Biochemist: The site on the bacterial Colicin D immunity protein domain-containing protein mixes acidic and basic side chains with exposed aromatic rings. How does a binder cover the rings while accommodating the charges?

The target sequence is: MFEKSDKRRLYQLMDMYLSGNISDKVFCDEFYYSYDLEIDLDTLTAIEKEAFSELSTVSDRFSEFEEDHIKYPKGFYTAEELKQKIIETEEKLQNQSPQ

The starting minibinder, 92 residues long, is: MSEREEVELYKAILEDLIEKSLPPGTGPAASRFVRMLIRSIKALLEMGLPEEAFKILDHARRRAEEVAPENREKFLYQIEVQRKEVEAYLAQ

Folding the sequences together gives this model.
Amino acid sequence: MFEKSDKRRLYQLMDMYLSGNISDKVFCDEFYYSYDLEIDLDTLTAIEKEAFSELSTVSDRFSEFEEDHIKYPKGFYTAEELKQKIIETEEKLQNQSPQ
Amino acid sequence: MSEREEVELYKAILEDLIEKSLPPGTGPAASRFVRMLIRSIKALLEMGLPEEAFKILDHARRRAEEVAPENREKFLYQIEVQRKEVEAYLAQ
Repeated sequence: MFEKSDKRRLYQLMDMYLSGNISDKVFCDEFYYSYDLEIDLDTLTAIEKEAFSELSTVSDRFSEFEEDHIKYPKGFYTAEELKQKIIETEEKLQNQSPQ
Repeated sequence: MSEREEVELYKAILEDLIEKSLPPGTGPAASRFVRMLIRSIKALLEMGLPEEAFKILDHARRRAEEVAPENREKFLYQIEVQRKEVEAYLAQ
């Protein structure tokens, strides 16, 4: 895998998730370690900043626990909502030139 | 949902996750708190509410003394990171 500080890791995580190689929980945790902690966001393009910021909004509030969805139905995102946001994010990024 | 309702929702969720992180608390609860804290602060800054963000951070810092020891460092670290984000917002 790419190192946590490498922006290409964000793309790798989305591909691994959509391929079924990692779970939604693992995606959200590993995305946080790169996007929020290690990556210098100044290395992202404007489109990457927008797309990954929107994805982080969803992934930061994802919960695998049904209790959270019952208690706070407007406060947590479901696995399906996460999946749709990841697909949307890939579509946005496919409209830009390769790195 | 109004901005006020959204702020109260964030506060309620964060308090619940703090409570779940009290002894004998689990690491999953602390990780969930960290992710929810990040999203809450980002949202409050997007709404132009840095003072509400500071209030949440101050409250969480006071509660960090009560969380299970294995969770405390994770709480304090992310609280400091998010305080710096709010300070950077105000410096712009």

Structural biologist: All structures and effects on binding here are computed, and none has been tested experimentally. Each step alters the binder and is compared with the parent sequence, the best design so far.

Biochemist: What do L9A and Y10R in helix 1 do together with R39M in helix 2?

Structural biologist: They are predicted to impair binding. Binder L9 originally touches target G75, while binder Y10 and R39 meet target R61. The variant cannot be placed reliably, and no single substitution can be blamed.

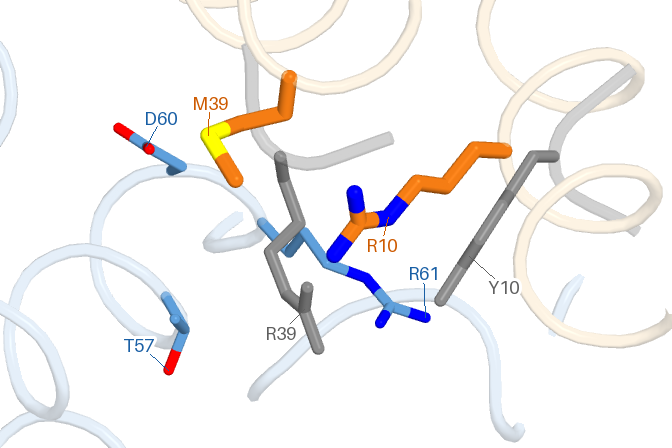
R39M and Y10R near target T57, D60 and R61, with old side chains gray, new ones orange and target residues blue. Only one of the repeated predictions is pictured each time, with dashes for its possible hydrogen bonds; the text goes by what most predictions agree on, which may be fewer bonds.

Biochemist: And R39A alone?

Structural biologist: It is predicted to be beneficial and enters the parent sequence. Alanine still contacts target R61, plausibly without the repulsion between two arginines. Binder D16 and S31 gain hydrogen bonds to target Y72 and D29, although binder K42 loses its salt bridge to target D36.

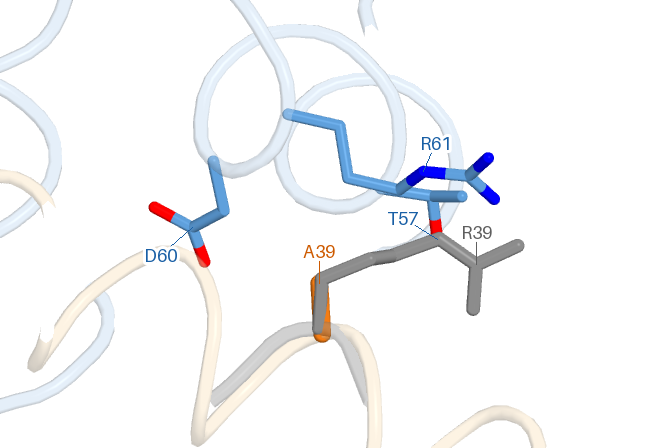
R39A beside target T57, D60 and R61.

Biochemist: What about S31V, also in helix 2?

Structural biologist: This is predicted to improve binding greatly, so it is kept too. A hydrogen bond to target D29 gives way to packing against target Y32, whose ring probably suits a nonpolar neighbor. Binder R35 also gains a salt bridge to target D60.

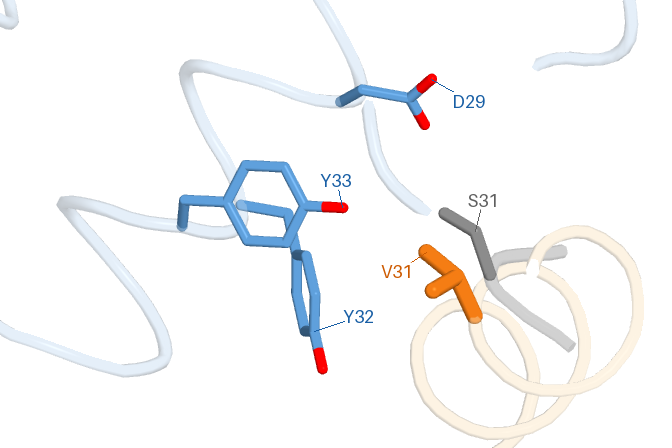
S31V with target D29, Y32 and Y33.

Biochemist: One turn along, how does V34G fare?

Structural biologist: It is predicted to be strongly deleterious. Valine rests against target Y32, which glycine hardly reaches, and binder R35 loses its bridge to target D60. In this parent sequence, valine seems to provide useful packing.

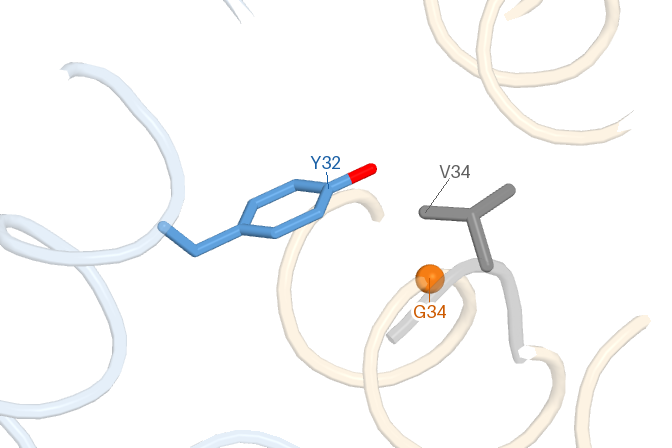
V34G next to target Y32.

Biochemist: And I38A, another turn along?

Structural biologist: That is predicted to impair binding. Isoleucine lies against target Y32 and D36, whereas alanine only grazes target D36 and D60. New contacts from binder helix 4 apparently fail to compensate.

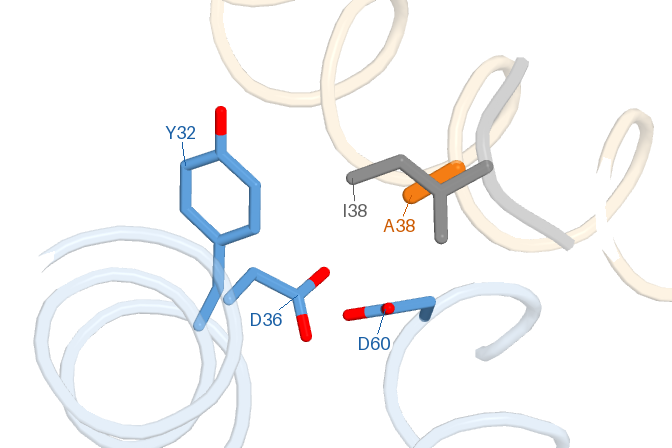
I38A with target Y32, D36 and D60.

Biochemist: Suppose helix 2 takes V31Y, R32F and R35H together.

Structural biologist: The trio is predicted to impair binding severely, and no dependable complex emerges. It removes the binder arginines that pair with target D68, D29 and D60, and enlarges the side chain beside target Y32. These effects cannot be separated.

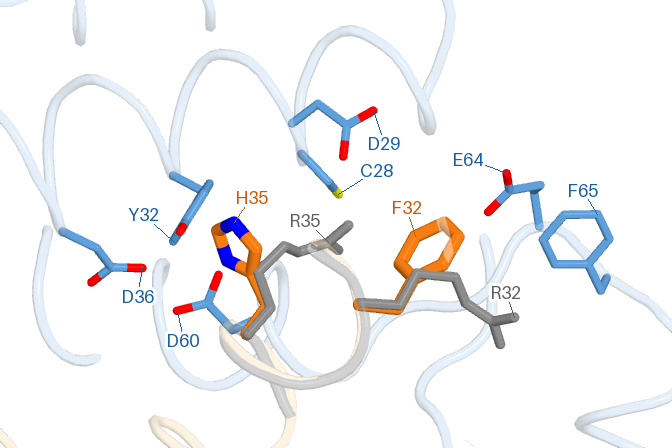
R35H and R32F, laid onto the parent sequence's pose, near target D29, Y32, D60 and F65.

Biochemist: What about L9E and V34G with A68P in a loop?

Structural biologist: Together they are predicted to be highly deleterious. Glutamate trades leucine's packing against target Y72 and G75 for a hydrogen bond to the G75 backbone, and glycine loses most contact with target Y32. Binder position 68 makes no persistent contact either way.

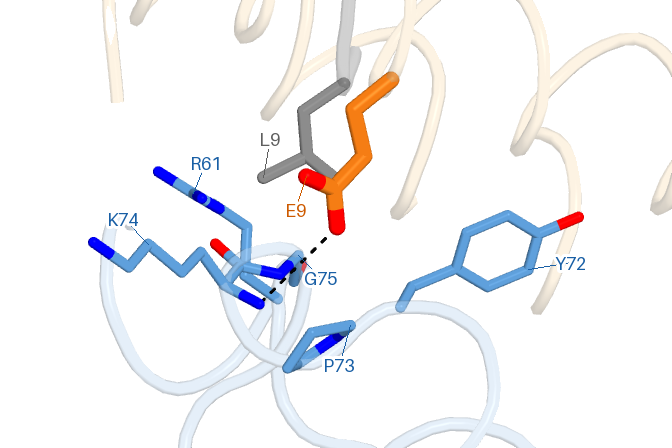
L9E near target R61, Y72, K74 and G75.

Biochemist: How does the hydrophobic exchange I38M do?

Structural biologist: It is predicted to impair binding sharply. Methionine touches the same target residues, Y32 and D36, but binder R35 loses contact with target C28 and its bridge to D60. The longer, flexible chain may disturb the neighboring fit.

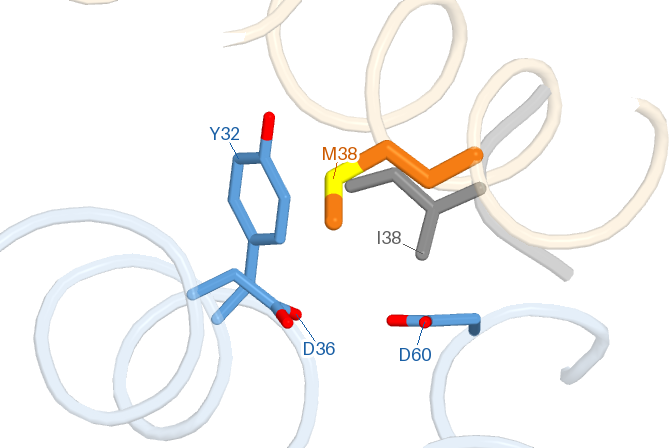
I38M beside target Y32, D36 and D60.

Biochemist: And a positive charge there, I38R?

Structural biologist: This too is predicted to be strongly deleterious. Salt bridges to target D36 and D60 replace isoleucine's packing, while binder K42 loses its hydrogen bonds to target S53. The new ion pairs may not repay the cost of accommodating arginine.

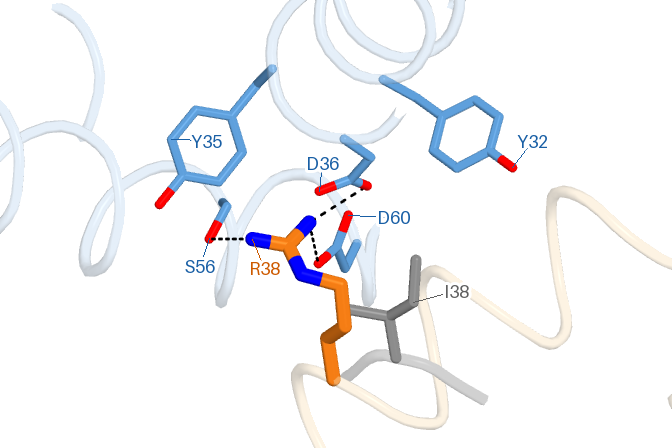
I38R among target Y32, Y35, D36, S56 and D60.

Biochemist: What of I38H?

Structural biologist: Histidine is predicted to impair binding greatly. Its polar ring may fit poorly where isoleucine meets target Y32 and D36, but the variant's placement is too uncertain to tell.

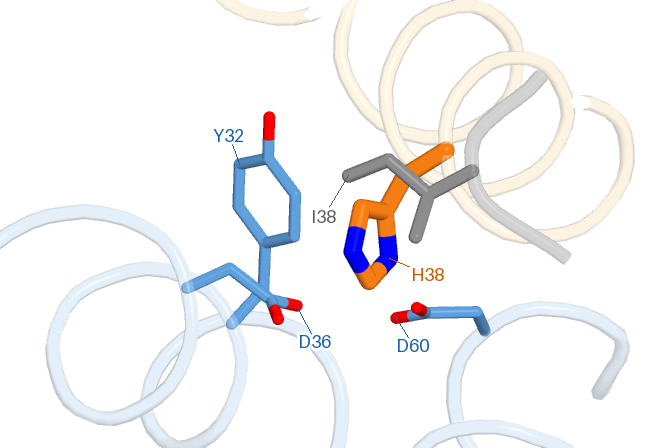
I38H near target Y32, D36 and D60.

Biochemist: In helix 1, what does E6R do?

Structural biologist: It is predicted to be severely deleterious, leaving no convincing binding mode. The original glutamate has no stable target contact, so the contacts do not explain this.

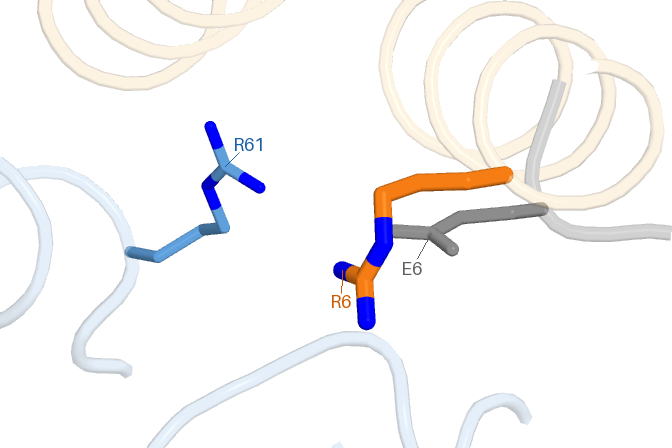
E6R with target R61.

Biochemist: And M36D in helix 2?

Structural biologist: That step is predicted to impair binding strongly. Methionine lies against target R61, and the aspartate variant has no reliable orientation. A short, charged group probably cannot replace that flexible nonpolar contact.

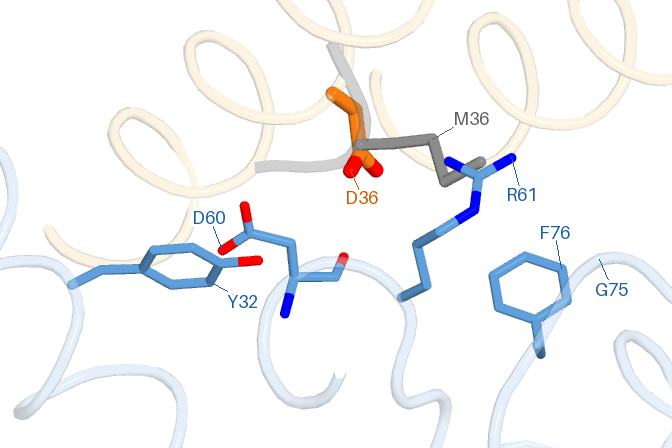
M36D near target D60, R61, G75 and F76.

Biochemist: How about the charge reversal R32E?

Structural biologist: It is predicted to be highly deleterious. Arginine contacts target F65 and pairs with target D68. Glutamate instead puts negative charge near D68, suggesting repulsion, even though binder K20 now pairs with that aspartate.

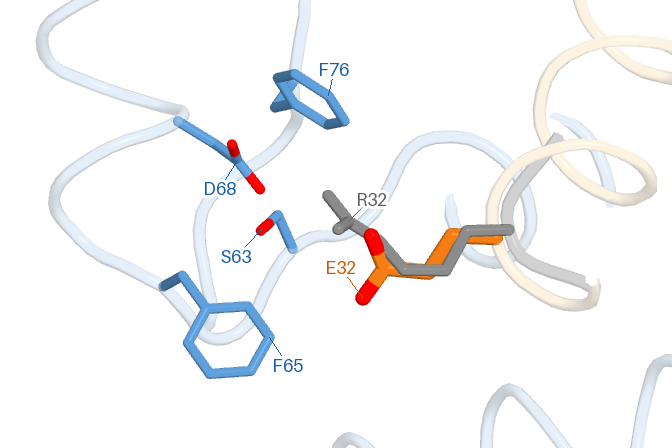
R32E with target S63, F65, D68 and F76.

Biochemist: What happens with M36F?

Structural biologist: Phenylalanine is predicted to impair binding severely, with no trustworthy placement. Since aspartate also fares badly, methionine's contact with target R61 may depend on shape as well as hydrophobicity.

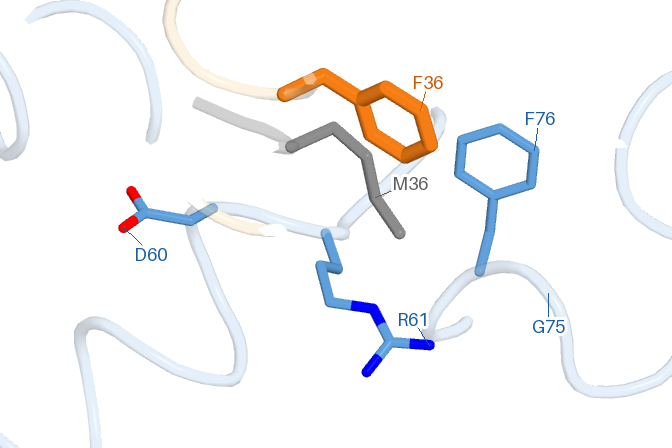
M36F beside target D60, R61, G75 and F76.

Biochemist: And next door, R35N?

Structural biologist: This is predicted to be strongly deleterious. Arginine bridges target D29 and D60, touches C28 and Y32, and hydrogen bonds to the S59 backbone. Asparagine, shorter and uncharged, retains only packing against D60.

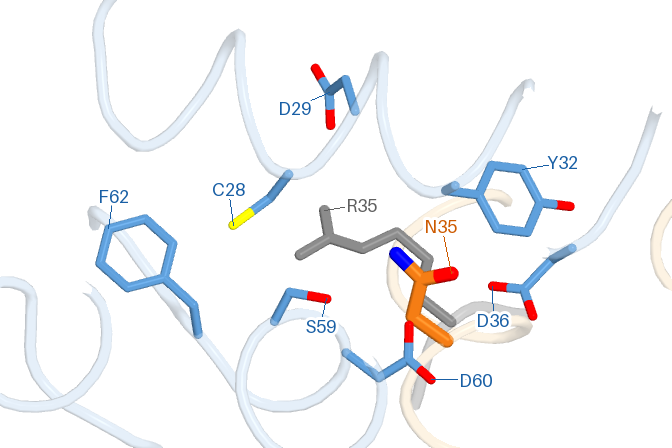
R35N among target C28, D29, Y32, S59 and D60.

Biochemist: What about combining P28D, V34G and I38A, all in helix 2?

Structural biologist: The combination is predicted to improve binding and becomes the parent sequence. Where proline has no lasting contact, binder D28 pairs with target K25, despite lying near the target's acidic D29 and E64. Binder G34 trades valine's packing for a backbone hydrogen bond to target Y32, and A38 keeps little of isoleucine's contact. Binder V31 adds contacts with target D29 and Y33, and binder Y77 with target L37.

V34G and I38A are each predicted to be deleterious alone, so context matters. Perhaps the trio lets the helix settle differently, but no variant isolates P28D.

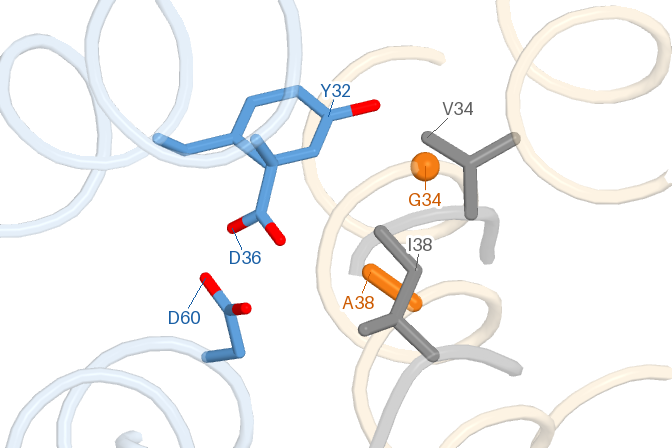
I38A and V34G with target Y32, D36 and D60.

Biochemist: Back in helix 1, what does I13V do?

Structural biologist: It is predicted to be neutral, so isoleucine stays. Valine keeps contact with target Y72 and F76 but not G75, and binder D16 loses its hydrogen bond to target Y72. The aromatic contacts may suffice.

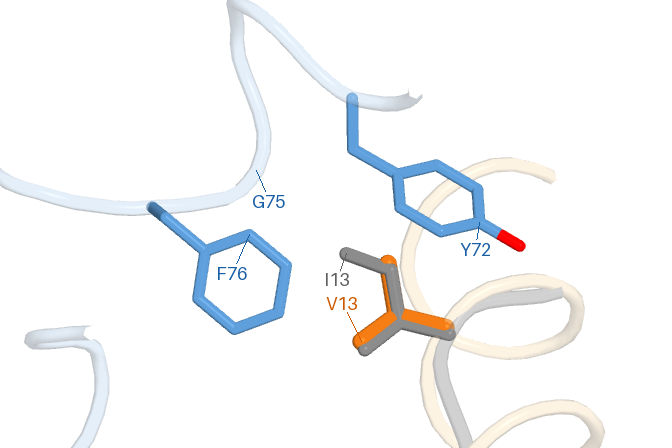
I13V against target Y72, G75 and F76.

Biochemist: And Y10I?

Structural biologist: Binding is predicted to be essentially unchanged, and tyrosine is retained. Either side chain only brushes target R61. Binder E6 gains a salt bridge to that arginine, without evident benefit.

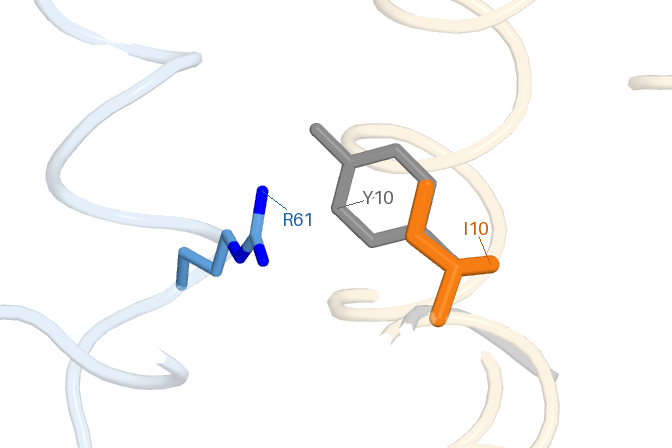
Y10I near target R61.

Biochemist: Which design is best overall?

Structural biologist: The one carrying P28D, S31V, V34G, I38A and R39A. This set is predicted to improve binding greatly over the start, with a confidently modeled interface.

Its sequence is: MSEREEVELYKAILEDLIEKSLPPGTGDAAVRFGRMLAASIKALLEMGLPEEAFKILDHARRRAEEVAPENREKFLYQIEVQRKEVEAYLAQ

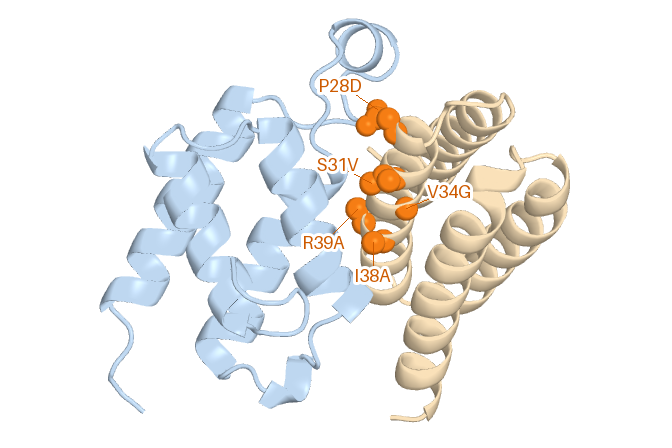
The final complex, with the target pale blue, the binder pale orange and side chains that differ from the start as orange spheres.

Biochemist: So what does this target want from a binder?

Structural biologist: The predictions favor an interface centered on binder helix 2. Arginines at 32 and 35 meet target carboxylates, valine at 31 covers target Y32 and Y33, and methionine at 36 and a small, uncharged alanine at 39 sit against target R61. Binder K42 hydrogen bonds around target S53. On the flanks, the binder's nonpolar L9 and I13 cover the target loop from Y72 to F76, while helix 4 meets target L37 and Y32.

Binder positions 28, 34 and 38 are best judged together. With P28, the predictions prefer V34 and I38, yet D28, G34 and A38 do better as a set. They disfavor arginine at 6, glutamate at 32, asparagine at 35, aspartate or phenylalanine at 36, and methionine, histidine or arginine at 38, even when new salt bridges form.